The target was phenylalanyl-tRNA synthetase subunit alpha from Flavobacteriaceae.

Target sequence: MKKDIQIPKVEEVYVAVVNEFNKVHQTQDWNAYIINNKDVDLDTVLIVSKGYSESKETPVMRHTLKMLPARSFAKIEFMPDELLALNNEFKITFFEGNTMFDKTYLFRKNTINKNALQTIPLMQERGVLVK

Starting minibinder sequence: DDEAFREVEKKRGPEARSLLEEAHELLKGKSEEEIENFFIVVAEWFGYTDEEIEILWRYYAKVYLGQ

The two are predicted to dock like this:
């Protein structure tokens, strides 16, 4: 039953790690976002994240959204500075109607930094983007 | 089924049951095929073996789907 699954290709759904000001703490924070650049809603979204290096791994974190509207974004999690030195993997699954999709987004260690900032679709803040 | 699941839970910790409970809430209204596909993909993400995934699925189907 397992090996027969055909998972369609994901397009126009991205993960970005955005640098933005936190008014409460008066800090520039790195936050991970899922971006729905499609014209359709995503439903039943599960996001699983993990940081790792050659010598350590973080606990696996889970995030769920019942729905992510067309042309929108949502915060996944705050990323403290110690995570930036790790590889950070975001595995995402969601449905469009009856079709299930999944994709893995990898931010290689040390690639999330201020020198790598770029424009992020649908957002005003800049960050590091993985398509 | 119950004994096999308890062995997985003993090995993997209480998060195995938490995953099933969370999946049930998240997947309300989905077909059995959609739910099975979800389990195959997601359980692999957590490092479960093919055998463990089958055990998780059979337990889920019994307890939450009435099979």
């Amino acid at each position: 039953m397992k090996k027969d699954i055909q998972i369609p290709k994901v397009e126009e759904v991205y993960v970005a790690v955005v640098n933005e000001f936190n008014k409460v703490h008066q800090t520039q924070d790195w936050n991970a976002y899922i971006i729905n650049n499609k014209d359709v809603d995503l439903d039943t979204v599960l996001i699983v994240s993990k940081g790792y290096s050659e010598s350590k791994e973080t606990p696996v974190m889970r995030h769920t959204l019942k729905m992510l509207p067309a042309r929108s974004f949502a915060k996944i999690e705050f990323m403290p500075d110690e995570l930036l030195a790790l590889n950070n993997e975001f595995k995402i699954t969601f449905f469009e109607g009856n079709t299930m999709f999944d994709k893995t987004y990898l931010f290689r260690k040390n690639t999330i930094n201020k020198n790598a900032l770029q424009t992020i679709p649908l957002m005003q803040e800049r960050g590091v983007l993985v398509k | 089924d119950d004994e096999a699941f308890r062995e997985v839970e003993k090995k993997r910790g209480p998060e195995a049951r938490s995953l099933l409970e969370e999946a049930h809430e998240l997947l309300k209204g989905k077909s059995e095929e959609e739910i099975e596909n979800f389990f195959i993909v997601v359980a692999e993400w957590f490092g479960y073996t093919d055998e463990e995934i089958e055990i998780l699925w059979r337990y889920y189907a019994k307890v939450y789907l009435g099979q």

All structures and outcomes here are computed predictions, untested by experiment.

The first variant changed binder phenylalanine 46 to asparagine and glutamate 54 to arginine, and was predicted to bind worse than the starting design. Phe46, on helix 3, had rested against target Val48 and Arg62, while Glu54, on helix 4, only grazed target Met1. The variant could not be placed reliably on the target. Losing the aromatic ring was a plausible cause, but the edits were not separated.

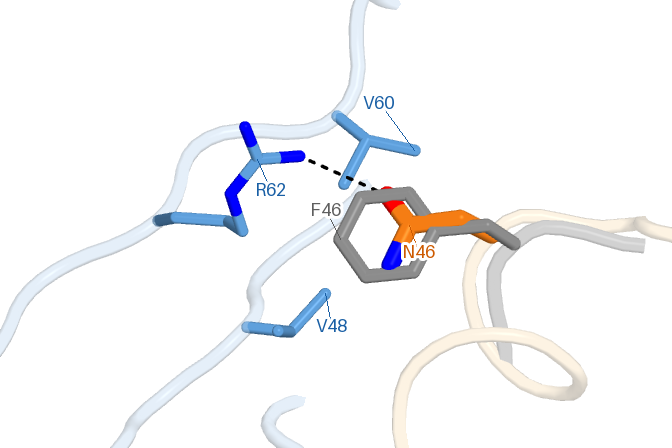
Phenylalanine 46 to asparagine near target Val48, Val60 and Arg62, with the old side chain gray, the new one orange and target residues blue. These views use one predicted model apiece and draw its polar contacts as dashes; the text counts only contacts that most of the models share.

With glutamate 34 to alanine, the binder showed essentially no change in predicted affinity from the current lead, still the starting design. The shorter helix 3 side chain kept only faint contact with target Phe95 and Asn98. Binder Lys30 and Ser31 gained hydrogen bonds to target Gly97 and Asn98, while binder Ser18 lost one to target Arg62, suggesting an even trade.

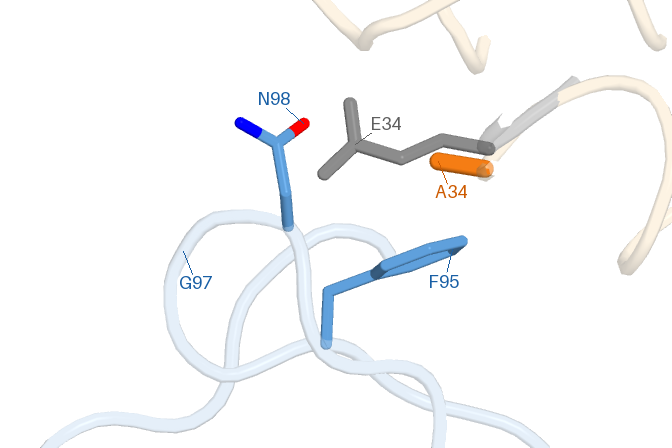
Glutamate 34 to alanine beside target Phe95, Gly97 and Asn98.

Changing leucine 19 to isoleucine and isoleucine 53 to valine left the modelled interface about as strong as before. On helix 2, either residue at position 19 just brushed target Arg62. On helix 4, Val53 and Glu54 settled against target Met1, with no evident benefit.

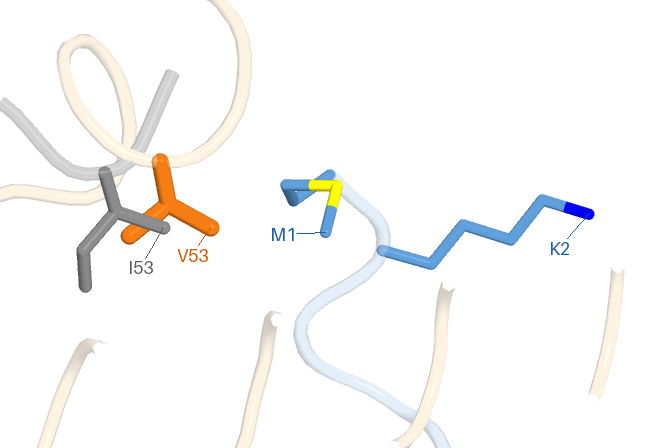
Isoleucine 53 to valine beside target Met1 and Lys2.

The variant combining glutamate 21 to arginine with glutamate 34 to alanine was predicted to bind about as well as the current lead. Position 21, on helix 2, made no lasting target contact with either charge. Ala34 lay against target Asn98, and the binder's neighboring loop again formed hydrogen bonds to target Gly97 and Asn98.

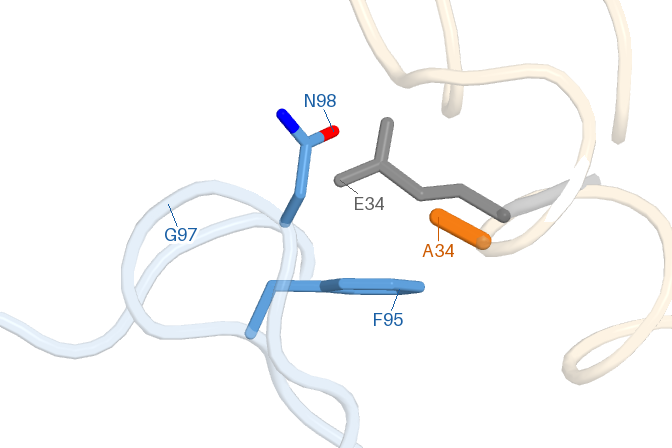
Glutamate 34 to alanine with target Phe95, Gly97 and Asn98.

The binder carrying phenylalanine 38 to valine and tryptophan 45 to asparagine showed little change in computed affinity. Together, these helix 3 rings had covered target Leu46, Val48, Lys91, Ile92, Thr93 and Met100. Val38 now met target Phe95 and Met100, while Asn45 kept target Lys91 and hydrogen-bonded to target Asp102. These interactions, with binder Leu26 reaching target Leu46, may have offset the lost aromatic surface.

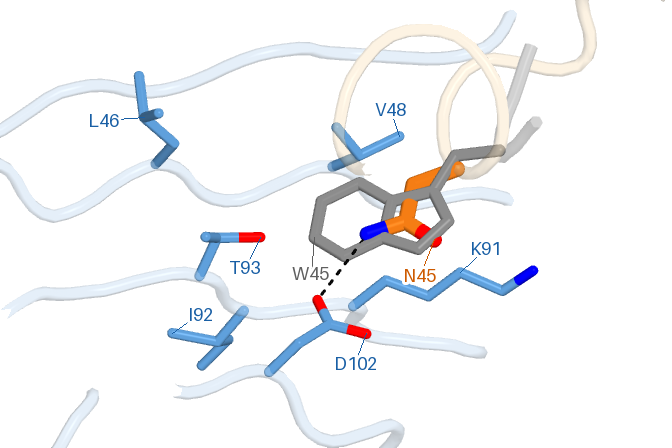
Tryptophan 45 to asparagine among target Leu46, Val48, Lys91, Ile92, Thr93 and Asp102.

Changing glutamate 34 to arginine and isoleucine 53 to threonine weakened the predicted interface, and no dependable binding arrangement emerged. A long, positive side chain may have fitted poorly beside target Phe95 and Asn98. Alternatively, threonine may have unsettled helix 4, although Ile53 had scarcely touched target Lys2.

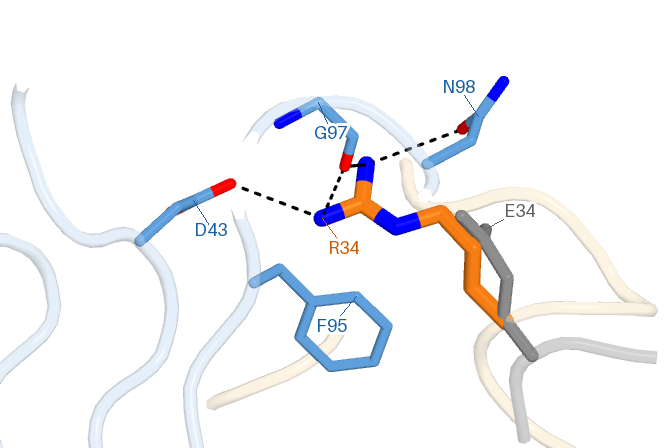
Glutamate 34 to arginine near target Asp43, Phe95, Gly97 and Asn98.

The variant with isoleucine 40 to phenylalanine and glutamate 51 to isoleucine was expected to bind about as well as the current lead. Ile40, on helix 3, had nestled against target Lys2 and Ile5, whereas the ring only skimmed target Met1, Lys3 and Ile5. Binder Trp45 gained contact with target Asp102, perhaps compensating. Position 51, on helix 4, stayed out of steady contact.

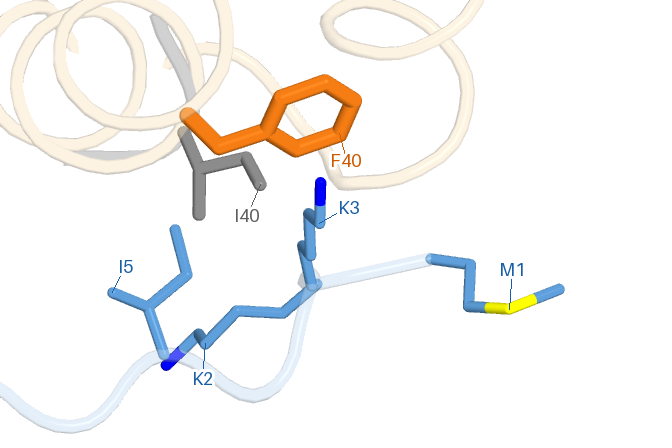
Isoleucine 40 to phenylalanine beside target Met1, Lys2, Lys3 and Ile5.

With glutamate 34 to alanine and glutamate 44 to arginine, the binder showed a gain in predicted affinity and became the current lead, carrying both edits forward. The loop hydrogen bonds to target Gly97 and Asn98 reappeared. Because Ala34 alone had been neutral, the gain pointed to Arg44, at least in this pairing. Neither residue at that helix 3 position touched the target steadily, so the contacts did not explain it, though a longer-range charge effect was possible.

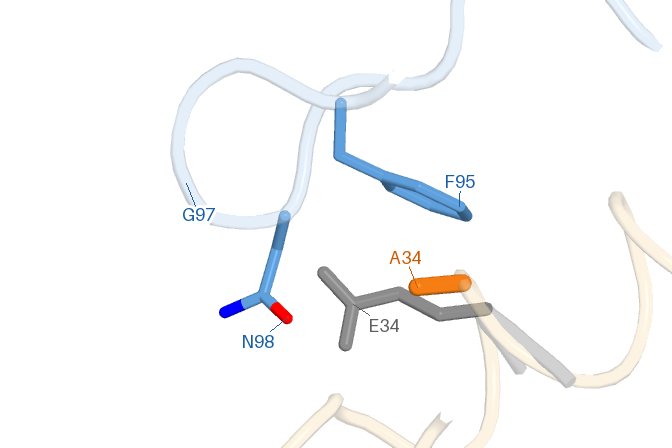
Glutamate 34 to alanine near target Phe95, Gly97 and Asn98.

Changing lysine 30 to histidine and isoleucine 40 to leucine greatly weakened the modelled interface relative to the new lead. From the binder's loop, Lys30 had formed a salt bridge with target Asp43 and a hydrogen bond to the backbone of target Gly97. Histidine, shorter and mostly uncharged, lost both and bonded to target Thr44 instead. Leu40 kept target Ile5 but lost Met1, so either edit could have contributed.

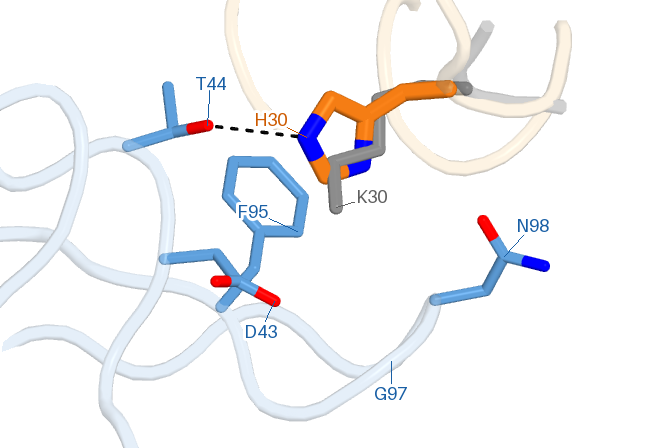
Lysine 30 to histidine among target Asp43, Thr44, Phe95, Gly97 and Asn98.

The variant with leucine 26 to phenylalanine and phenylalanine 38 to glutamate was predicted to be a far worse binder, with no reliable placement on the target. Leu26, on helix 2, had contacted target Thr64, and Phe38 had sat among target Leu46, Phe95 and Met100. Since valine had been tolerated at 38, burying a charge seemed a likelier problem than losing the ring, though Phe26 might also have caused crowding.

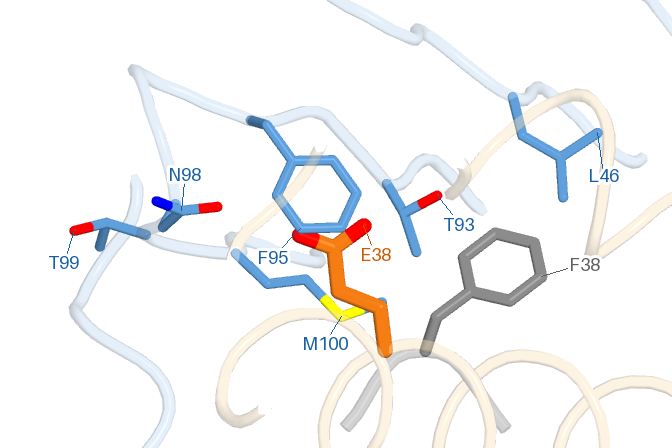
Phenylalanine 38 to glutamate, overlaid on the earlier design's pose, near target Leu46, Thr93, Phe95 and Met100.

The binder carrying leucine 27 to alanine and asparagine 37 to glycine showed a loss of computed affinity. Ala27, on helix 2, no longer reached target Phe95, and Gly37 retained only a trace of the contact with target Ile5. Both edits removed packing surface, and glycine's flexibility may also have loosened helix 3.

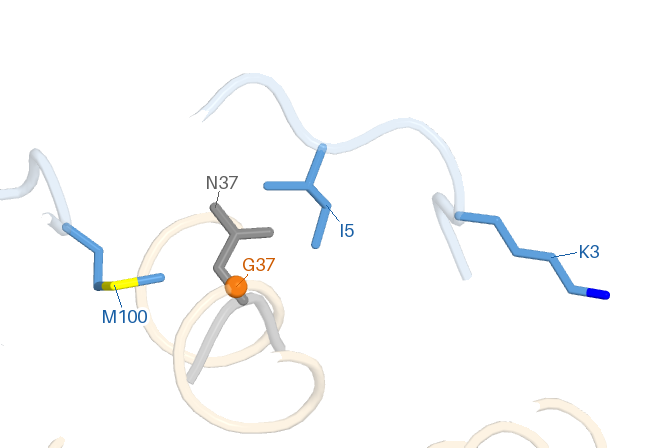
Asparagine 37 to glycine beside target Lys3, Ile5 and Met100.

Changing glutamate 36 to serine and arginine 44 to leucine, both on helix 3, sharply weakened the predicted interface. Position 36 merely exchanged a glancing contact with target Lys2 for one with Met1, and position 44 still had no steady partner. The contacts left the drop unexplained. It was consistent with a role for Arg44, but Glu36 could also have mattered.

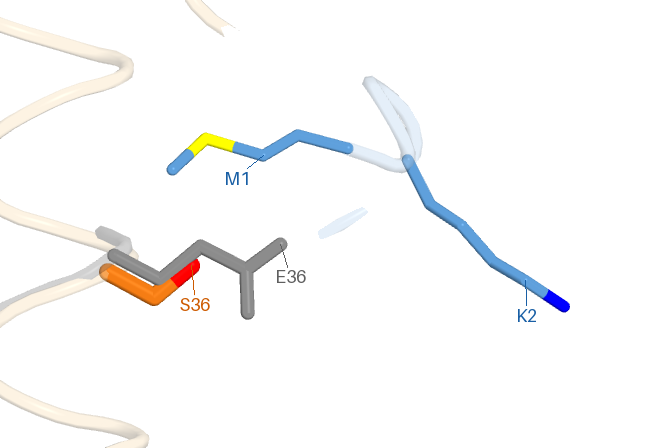
Glutamate 36 to serine beside target Met1 and Lys2.

The variant with glutamate 36 to glutamine and phenylalanine 46 to glutamine was expected to bind worse than the current lead. Gln36 gained contact with target Met1, but Gln46 lost target Val48 and hardly reached Arg62. Both variants with a polar amide at binder position 46 had thus fared poorly, suggesting a preference for a hydrophobic side chain, although each carried a second edit.

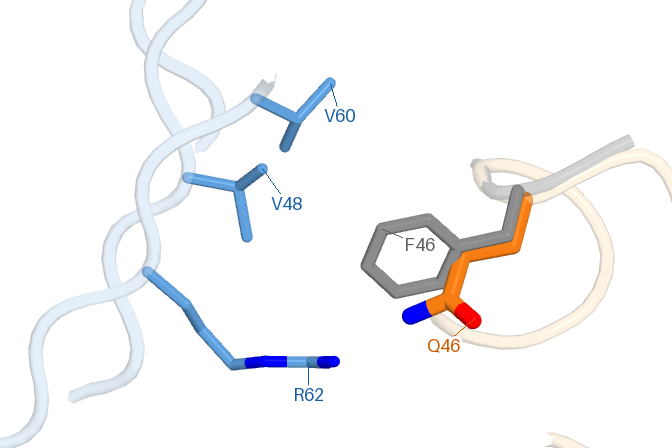
Phenylalanine 46 to glutamine near target Val48, Val60 and Arg62.

With serine 31 to asparagine alone, the binder gained predicted affinity and became the current lead. This loop residue kept its backbone hydrogen bond to target Asn98 and now also leaned against that residue, while binder Ala34 gained contact with target Phe95. The larger side chain probably gave a closer fit between the two loops.

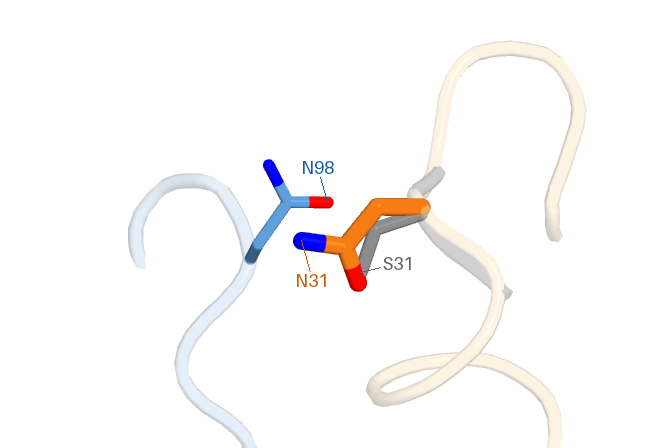
Serine 31 to asparagine beside target Asn98.

Changing phenylalanine 39 to isoleucine and alanine 61 to lysine greatly strengthened the modelled interface, and both edits joined the current lead. Neither position, on helices 3 and 4 respectively, had steady target contact before or after. Elsewhere, binder Lys30 settled against target Gly97 and binder Asp50 against target Met1. The helices may have shifted, but the contacts gave no direct explanation, and neither edit could be credited alone.

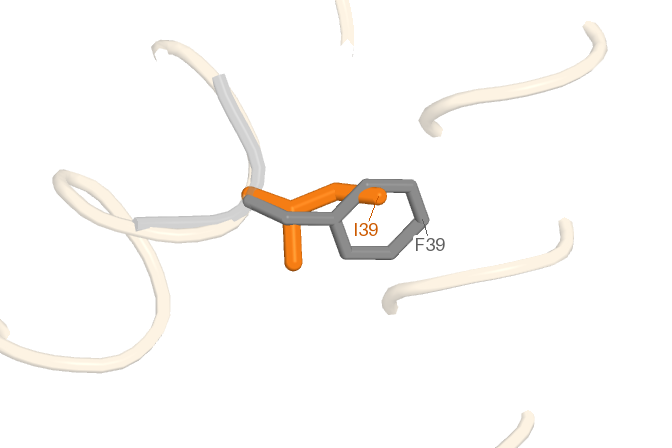
Phenylalanine 39 to isoleucine, with no target residue near enough to draw.

The tryptophan 45 to aspartate variant was predicted to bind far worse than the current lead. The indole had spanned target Leu46, Val48, Lys91, Ile92 and Thr93. Aspartate kept only Lys91 of these, forming a salt bridge, and sat close to negatively charged target Asp102. Binder Val41 and Phe46 also lost contacts. Asparagine had been tolerated here in a different background, so charge repulsion probably compounded the lost packing.

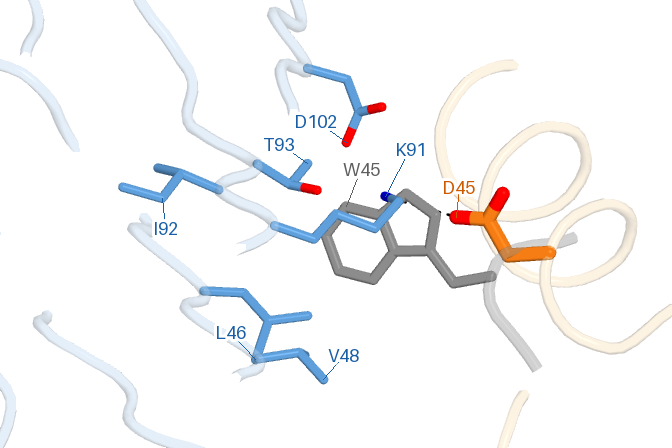
Tryptophan 45 to aspartate among target Leu46, Val48, Lys91, Ile92, Thr93 and Asp102.

The best design overall, predicted to bind far better than the start, combined serine 31 to asparagine, glutamate 34 to alanine, phenylalanine 39 to isoleucine, glutamate 44 to arginine and alanine 61 to lysine.

Final sequence: DDEAFREVEKKRGPEARSLLEEAHELLKGKNEEAIENFIIVVARWFGYTDEEIEILWRYYKKVYLGQ

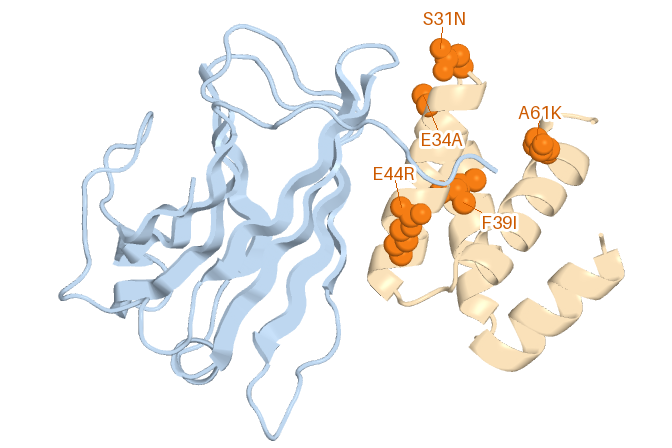
The final complex, with the target pale blue, the binder pale orange and side chains differing from the start as orange spheres.

The predictions favored a hydrophobic face on binder helix 3, with Phe38, Val41, Val42, Trp45 and Phe46 covering the target's strands around Leu46, Val48, Phe95 and Met100. On binder helix 2, Leu26 and Leu27 extended that face, and Glu22 paired with target Arg62. Near the binder's loop, they favored a long, positive Lys30 reaching target Asp43 and Gly97, and Asn31 against target Asn98, with a small Ala34 alongside.

Binder Glu36, Asn37, Ile40 and helix 4 held the target's N-terminal segment, where binder Arg44 hydrogen-bonded to the backbone of target Lys3 in the final model. Binder Ile39 and Lys61 were favored as a pair despite lacking steady contacts. The clearest thing to avoid was aspartate at binder position 45. Paired edits also argued, less directly, against a negative charge at 38, polar amides at 46, arginine at 34, trimming 27 and 37, and giving up Lys30 or Arg44.